# Recognizing a tryptophan-bearing loop on archaeal SRP19

A tryptophan stands out on a loop of the target, the archaeal signal recognition particle 19 kDa protein (SRP19). Its broad ring lies beside another tryptophan, among lysines and arginines. The binder is a 93-residue minibinder, and each round makes substitutions in the best design so far. All structures, and all gains, losses and ties, are computed estimates rather than measurements.

Target sequence: MRDKWVLWPIYFDIDASKKEGRKVGKELAVKNPTADEIFRAAKKLGLNPVKEEKAYPKRWWRKEGRVLVEKKGRKTDIIKRIAEIIKQNRGNI

Starting binder: QDEDEKEELKDYAYSFKKLKKALKRNKGAKENEAVYPYEAGEEEEEGGGYKPPVPYATLKKTTKLLEKARGNLKKMEKIMEDAAKERKAIAAQ

Predicted structure:
């Protein structure tokens, strides 16, 4: 039994369709999101993230990684908060 | 049953179905012939850009192993990781 949510970079990828795995609207998505960006955002939120070198099942040819985060709320809410931070970090440059 | 595991199994089933179609499409190919695991038009709906070719032998082996491993997340994950490594090794030649 897992006590963590799994977050994949494709969840935040503006170039991915929702059918492929994007989980936020394009207004909250970014180009070429990375597991490092998810990790840093999750750390900022106090979710005690762990990075793993895994490939997303629908994009198995790209070893993009994934991030495990504590289940401190609904997965959809956590995804949105992480997306906001990633976009904020990119927009402030 | 973990919702993340359920989603991952569904996503592996999606990839397995695509590989089965690719195997049928490339019937008669030579073992070392580079073949595409997805049709050209499919990339528009899947996102993630270019989907690199793999050896026909890799396509055959991976598809057969995934069929046997249905419902077993750890086995399917390992099978897809091995397929990605075989593709990457050939691209480096």
């Amino acid at each position: 039994m897992r006590d963590k949510w799994v977050l994949w970079p494709i969840y935040f990828d503006i170039d991915a369709s929702k059918k492929e795995g994007r989980k936020v609207g394009k207004e909250l998505a970014v180009k070429n999101p990375t597991a490092d960006e998810i990790f840093r955002a999750a750390k900022k939120l106090g979710l005690n993230p762990v990075k793993e070198e895994k490939a997303y099942p629908k994009r198995w040819w790209r070893k993009e990684g994934r991030v495990l985060v504590e289940k401190k709320g609904r997965k959809t809410d956590i995804i949105k908060r992480i997306a906001e931070i990633i976009k904020q970090n990119r927009g402030n440059i | 049953q973990d919702e993340d595991e359920k989603e991952e199994l569904k996503d592996y089933a999606y990839s397995f179905k695509k590989l089965k179609k690719a195997l049928k499409r490339n019937k008669g190919a030579k073992e070392n012939e580079a073949v595409y695991p997805y049709e050209a038009g499919e990339e528009e709906e899947e996102g993630g850009g270019y989907k690199p070719p793999v050896p026909y032998a890799t396509l055959k082996k991976t598809t057969k192993l995934l069929e046997k491993a249905r419902g077993n997340l750890k086995k399917m994950e390992k099978i897809m990781e091995d397929a990605a490594k075989e593709r990457k090794a050939i691209a480096a030649q």

In the starting model, the binder's first helix runs past target Val6, Pro57 and Lys58. Its third helix meets target Lys54 and Trp60, while a long binder loop reaches Trp60, Trp61 and the region around Glu20.

## The target loop from Pro57 to Trp61

According to the prediction, p.Met80Lys makes the binder far worse at holding the target. Met80, in the third helix, rests against target Trp60, whereas the lysine variant has no reliable placement. A charged tip probably suits this aromatic contact poorly, and methionine stays.

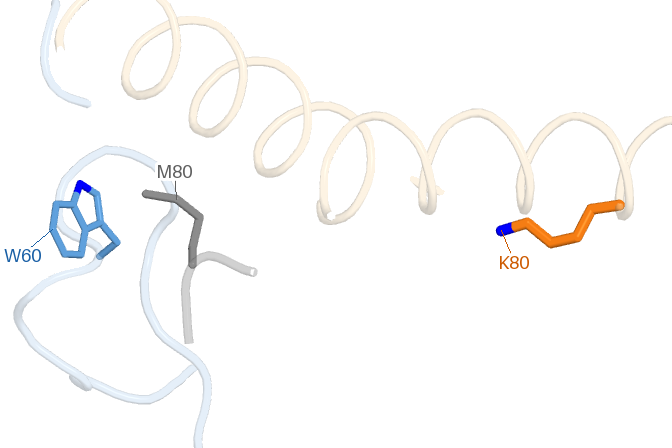
The p.Met80Lys variant is laid onto the earlier pose, with the old side chain gray, the new one orange and target Trp60 blue. Throughout, dashed lines are the polar contacts of just the one model drawn; only those that persist from model to model count as bonds in the text.

The binder is next altered by p.Ser15Arg, and its predicted grip loosens greatly. Ser15, in the first helix, hydrogen-bonds to the backbone of target Pro57. With arginine, which may be too long for this close approach, no convincing complex emerges. The substitution is dropped.

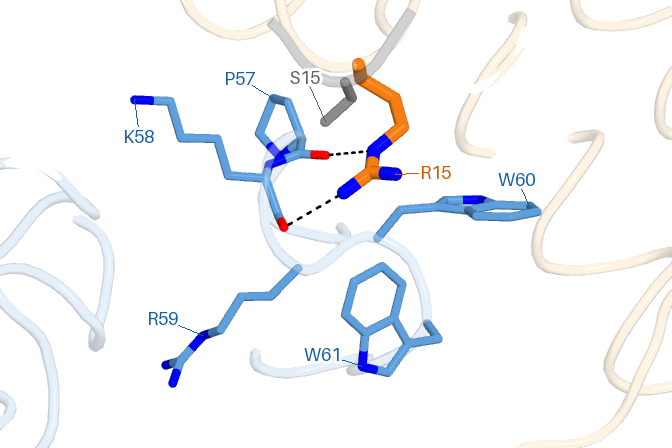
The p.Ser15Arg site is shown with target Pro57 through Trp61.

Against the target, the p.Tyr38Val variant is predicted to perform about on par with the best design so far. Binder loop residue Tyr38 lies against target Trp61. Valine makes no lasting contact, while binder Glu7 gains a hydrogen bond to target Tyr11. The ring seems dispensable, but a tie leaves it in place.

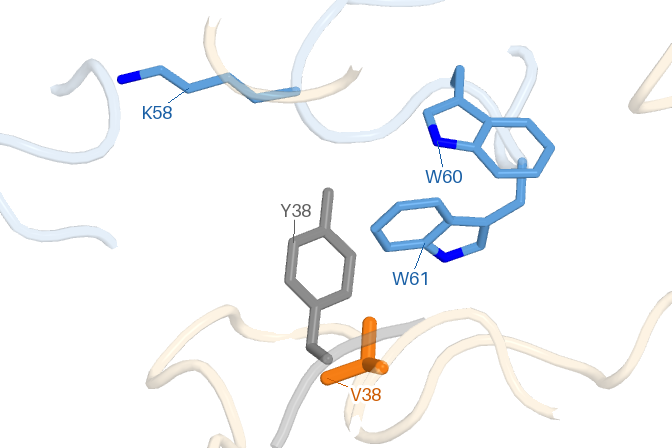
The p.Tyr38Val site is shown with target Lys58, Trp60 and Trp61.

By the prediction, p.Ser15Asn makes the binder far better at holding the target. Asparagine keeps the hydrogen bond to the target's Pro57 backbone, and binder Lys51 gains a salt bridge to target Glu20. The short amide may reach the backbone more comfortably than serine, though the contacts do not fully explain so large a gain. Asn15 is carried forward.

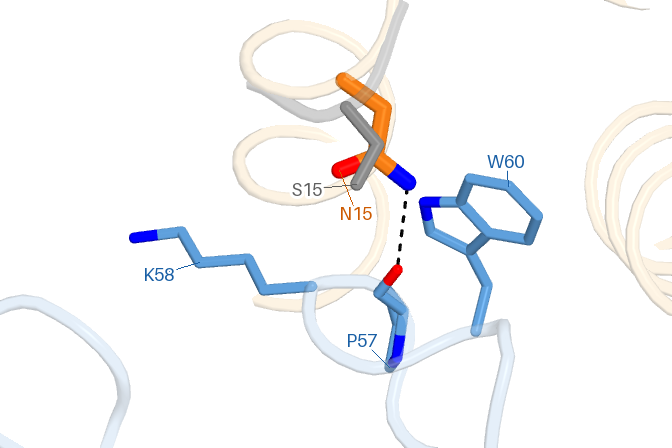
The p.Ser15Asn site is shown with target Pro57, Lys58 and Trp60.

With p.Asn15Trp/p.Glu45Gln, the modelled grip becomes much looser. Beforehand, Asn15 bonds to target Pro57 and loop residue Glu45 only grazes target Ser17; afterward, the binder's placement is uncertain. Excess bulk at position 15 would fit the arginine result, but neither substitution is tested alone. Both are discarded.

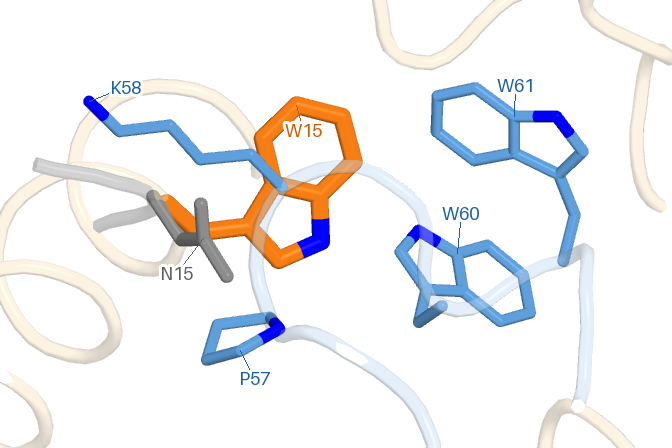
The p.Asn15Trp site is shown with target Pro57, Lys58, Trp60 and Trp61.

## Charged positions around the loop

The p.Asp11His/p.Gly48Glu variant is predicted to perform worse than the best design so far. In the first helix, His11 keeps Asp11's packing against target Pro57 and Lys58 and adds packing and a hydrogen bond with Tyr56, but forfeits the Lys58 salt bridge. Binder loop position 48 skims the target either way. Elsewhere, hydrogen bonds appear while binder Lys51 loses its bridge. Lost charge pairing may outweigh the additions, and the pair is not kept.

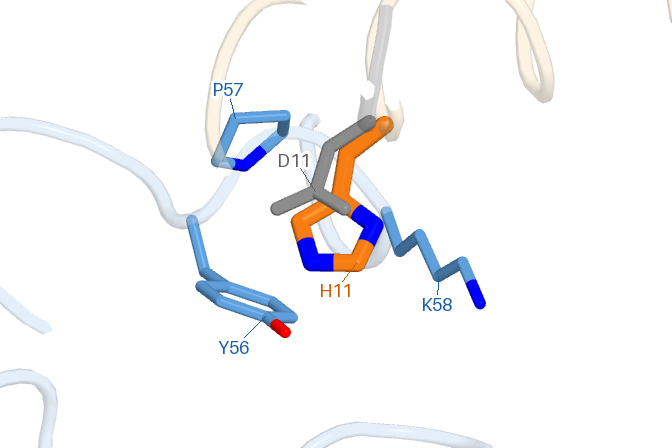
The p.Asp11His site is shown with target Tyr56, Pro57 and Lys58.

According to the prediction, p.Glu8Tyr/p.Gly47Arg leaves the binder far worse at holding the target. Glu8, in the first helix, forms salt bridges with target Arg2 and Arg66, and loop residue Gly47 brushes target Asp15. The variant cannot be placed reliably and is dropped. Tyrosine's rigid bulk or the loss of a flexible glycine could be responsible.

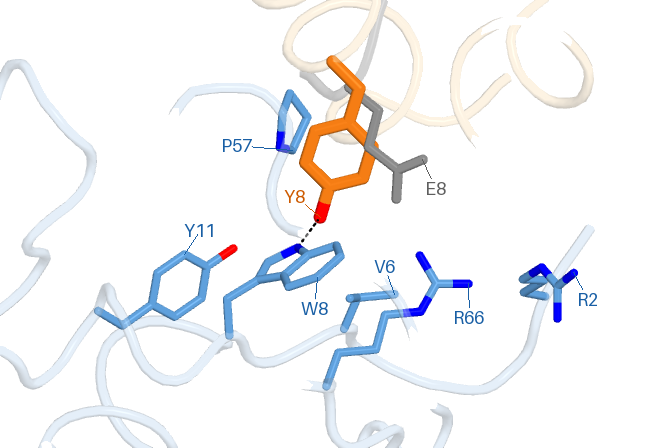
The p.Glu8Tyr site is shown with target residues including Arg2, Pro57 and Arg66.

The binder is altered by p.Arg87Lys, and its computed grip loosens sharply. Arg87, in the third helix, only just reaches target Trp61, yet the lysine variant lacks a dependable binding position despite keeping the charge. So faint a contact does not explain the loss. Arginine stays.

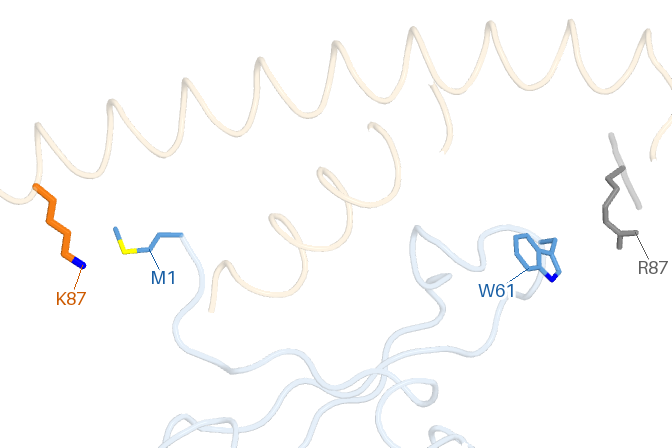
The p.Arg87Lys variant is laid onto the earlier pose, with target Met1 and Trp61.

The p.Glu8Met/p.Ala83Met variant is expected to perform about as well as the best design so far. Met8 trades glutamate's salt bridges for packing against target Pro57, and third-helix position 83 touches target Trp60 before and after. Binder Pro37 gains contact with Trp60 as Tyr38 and Val54 lose theirs, and Lys51 loses its bridge. These shifts may cancel, and the pair is not adopted.

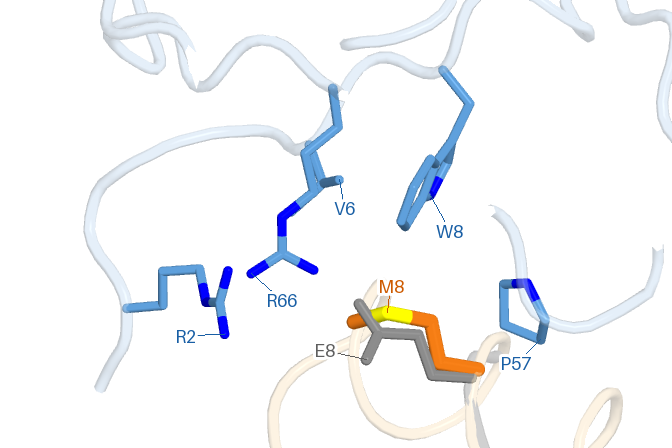
The p.Glu8Met site is shown with target Arg2, Val6, Trp8, Pro57 and Arg66.

In the prediction, p.Glu8Met/p.Lys85Glu makes the binder better at holding the target. Met8 again settles against target Pro57, while third-helix position 85 has no steady contact with either side chain. Binder Glu7 gains a hydrogen bond to target Tyr11, and binder Glu45 a salt bridge to target Lys19. Methionine plausibly suits the nonpolar proline ring, and Glu85 may complement the basic site from a distance, but neither earns the credit alone. Both are carried forward.

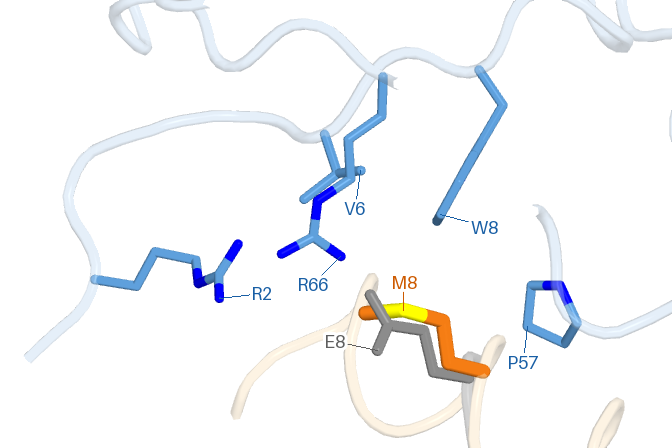
This round's p.Glu8Met is shown with target Arg2, Val6, Trp8, Pro57 and Arg66.

## The tryptophan pair and its surroundings

After p.Pro37Ile/p.Glu45Leu, both in the binder's loop, the predicted grip tightens. Pro37 only grazes target Trp60, whereas isoleucine packs against it. Leu45 gives up the bridge to target Lys19 and merely brushes Glu20, and binder Glu3 comes to rest on target Trp5. Better nonpolar cover for Trp60 is a plausible cause, though it is not isolated. Both substitutions are kept.

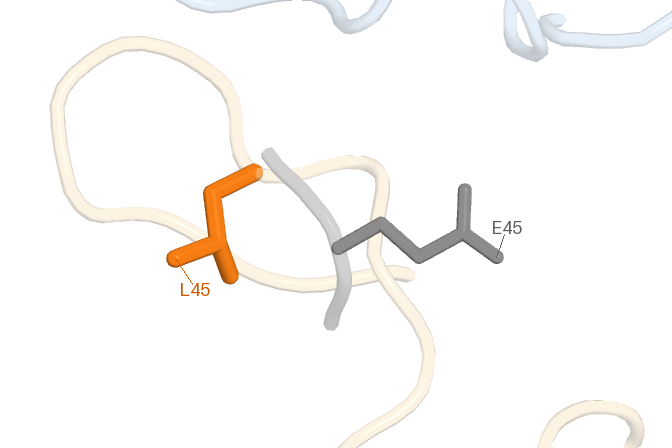
The p.Glu45Leu site is shown with the old binder laid onto the new pose and no target residue close enough to draw.

The p.Ile79Thr/p.Ala83Met variant is computed to perform on par with the best design so far. Third-helix position 79 makes no steady contact in either form, and Met83 meets target Trp60 as alanine does. Binder Arg87 gains packing on that ring, while Glu7 loses its bond to target Tyr11. Extra bulk at 83 appears to add little, and neither change is retained.

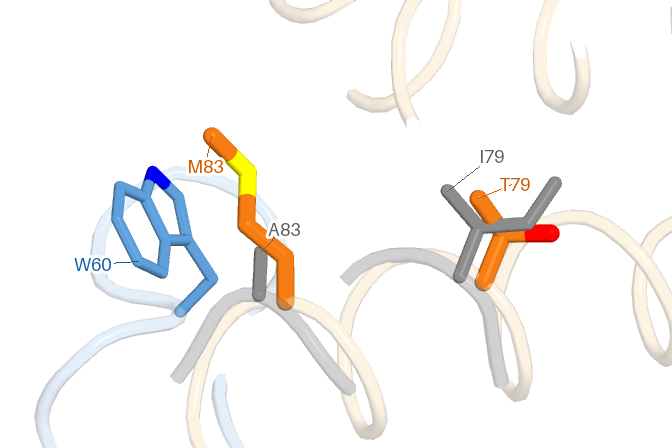
The p.Ile79Thr/p.Ala83Met sites are shown with target Trp60.

According to the prediction, p.Asn26Tyr makes the binder far worse at holding the target. Asn26, in the first helix, has no persistent target contact, yet the variant yields no trustworthy complex. Interface contacts offer no explanation, though the binder's own fold might be disturbed. Asparagine stays.

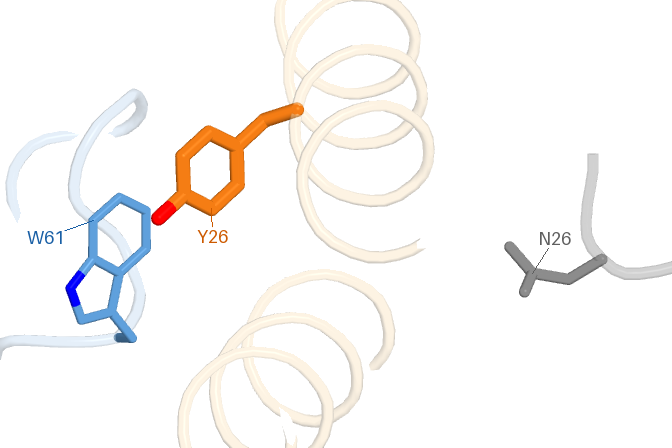
The p.Asn26Tyr variant is laid onto the earlier pose, with target Trp61.

The binder's loop is altered by p.Tyr38Arg/p.Lys51Ala, and the modelled grip stays about as it was. Arg38 loses tyrosine's hydrogen bond to target Trp60 and its packing against Trp61. Ala51 touches both rings where lysine touches only Trp61, while binder Ala83 parts from Trp60. Tyr38 again seems replaceable, but the pair is not carried forward.

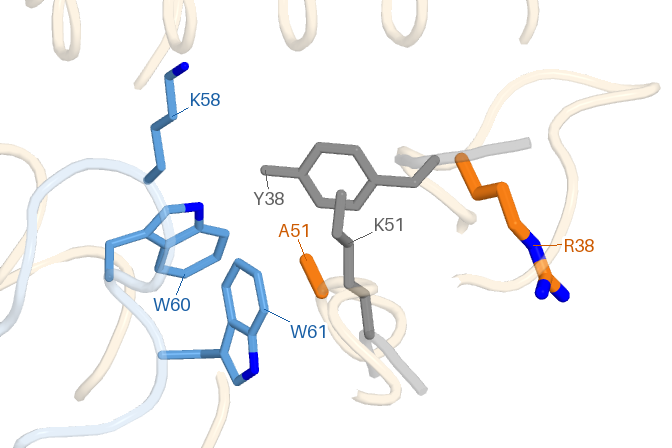
The p.Tyr38Arg/p.Lys51Ala sites are shown with target Lys58, Trp60 and Trp61.

## The start of the binder's first helix

The p.Lys10Arg variant is predicted to perform about level with the best design so far. Neither side chain steadily engages the target, which fits a neutral exchange of like charges, although binder Glu7 gains a salt bridge to target Lys75. Lysine stays.

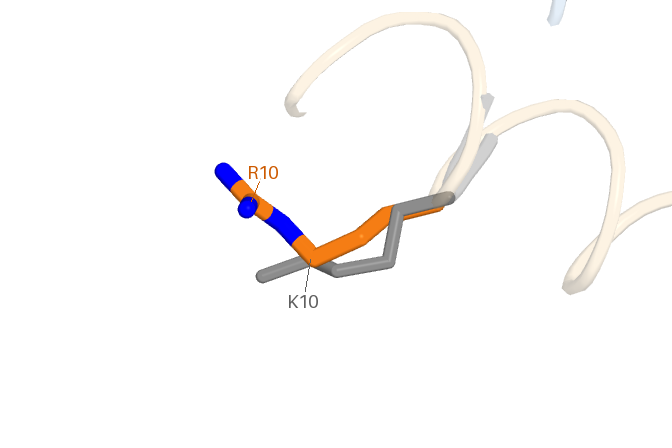
The p.Lys10Arg site is shown with no target residue near enough to draw.

By the prediction, p.Asp4Val/p.Leu45Lys makes the binder far worse at holding the target. Asp4 hydrogen-bonds to the backbone of target Val6, packs against that residue and pairs with target Lys75; valine preserves only the packing. Loop position 45 loses its faint touch on target Glu20, and binder Glu3 and Glu7 release target Trp5 and Tyr11, respectively. Losing a polar anchor may unseat this end of the helix, though Lys45 could contribute. Both are discarded.

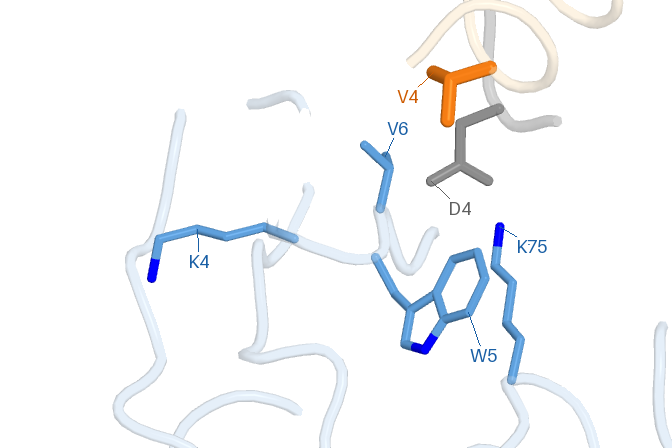
The p.Asp4Val site is shown with target Lys4, Trp5, Val6 and Lys75.

## The whole interface

The best design overall carries p.Glu8Met/p.Ser15Asn/p.Pro37Ile/p.Glu45Leu/p.Lys85Glu. It is predicted to hold the target far better than the starting binder, through a confidently modelled interface.

Final binder: QDEDEKEMLKDYAYNFKKLKKALKRNKGAKENEAVYIYEAGEEELEGGGYKPPVPYATLKKTTKLLEKARGNLKKMEKIMEDAAEERKAIAAQ

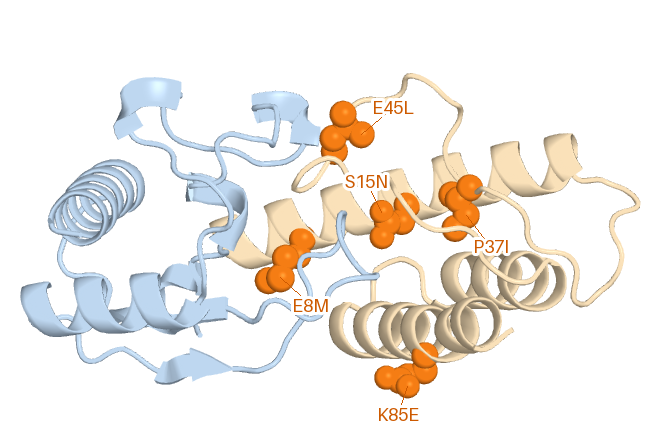
The final complex shows the target in pale blue and the binder in pale orange, with side chains that differ from the start as orange spheres.

The predictions favor nonpolar cover for target Trp60, supplied by binder Met80 along with Ile37, Val54, Ala83 and Ala84. Around target Pro57, they favor a compact hydrogen-bond donor at binder position 15, with asparagine the best of those tried, alongside packing from Met8 and Tyr12. Binder acids meet the target's lysines: Asp4 pairs with Lys75, Glu7 with Lys23, Asp11 with Lys58, and Glu77 and Glu81 with Lys54. Binder positions 38 and 51, over target Trp61, appear more forgiving.

The predictions disfavor lysine at binder position 80, arginine and possibly other bulky residues at 15 and, on the evidence of paired substitutions, removing the acids at 4 and 11. They also favor keeping binder Asn26 and Arg87, although these make little or no contact with the target.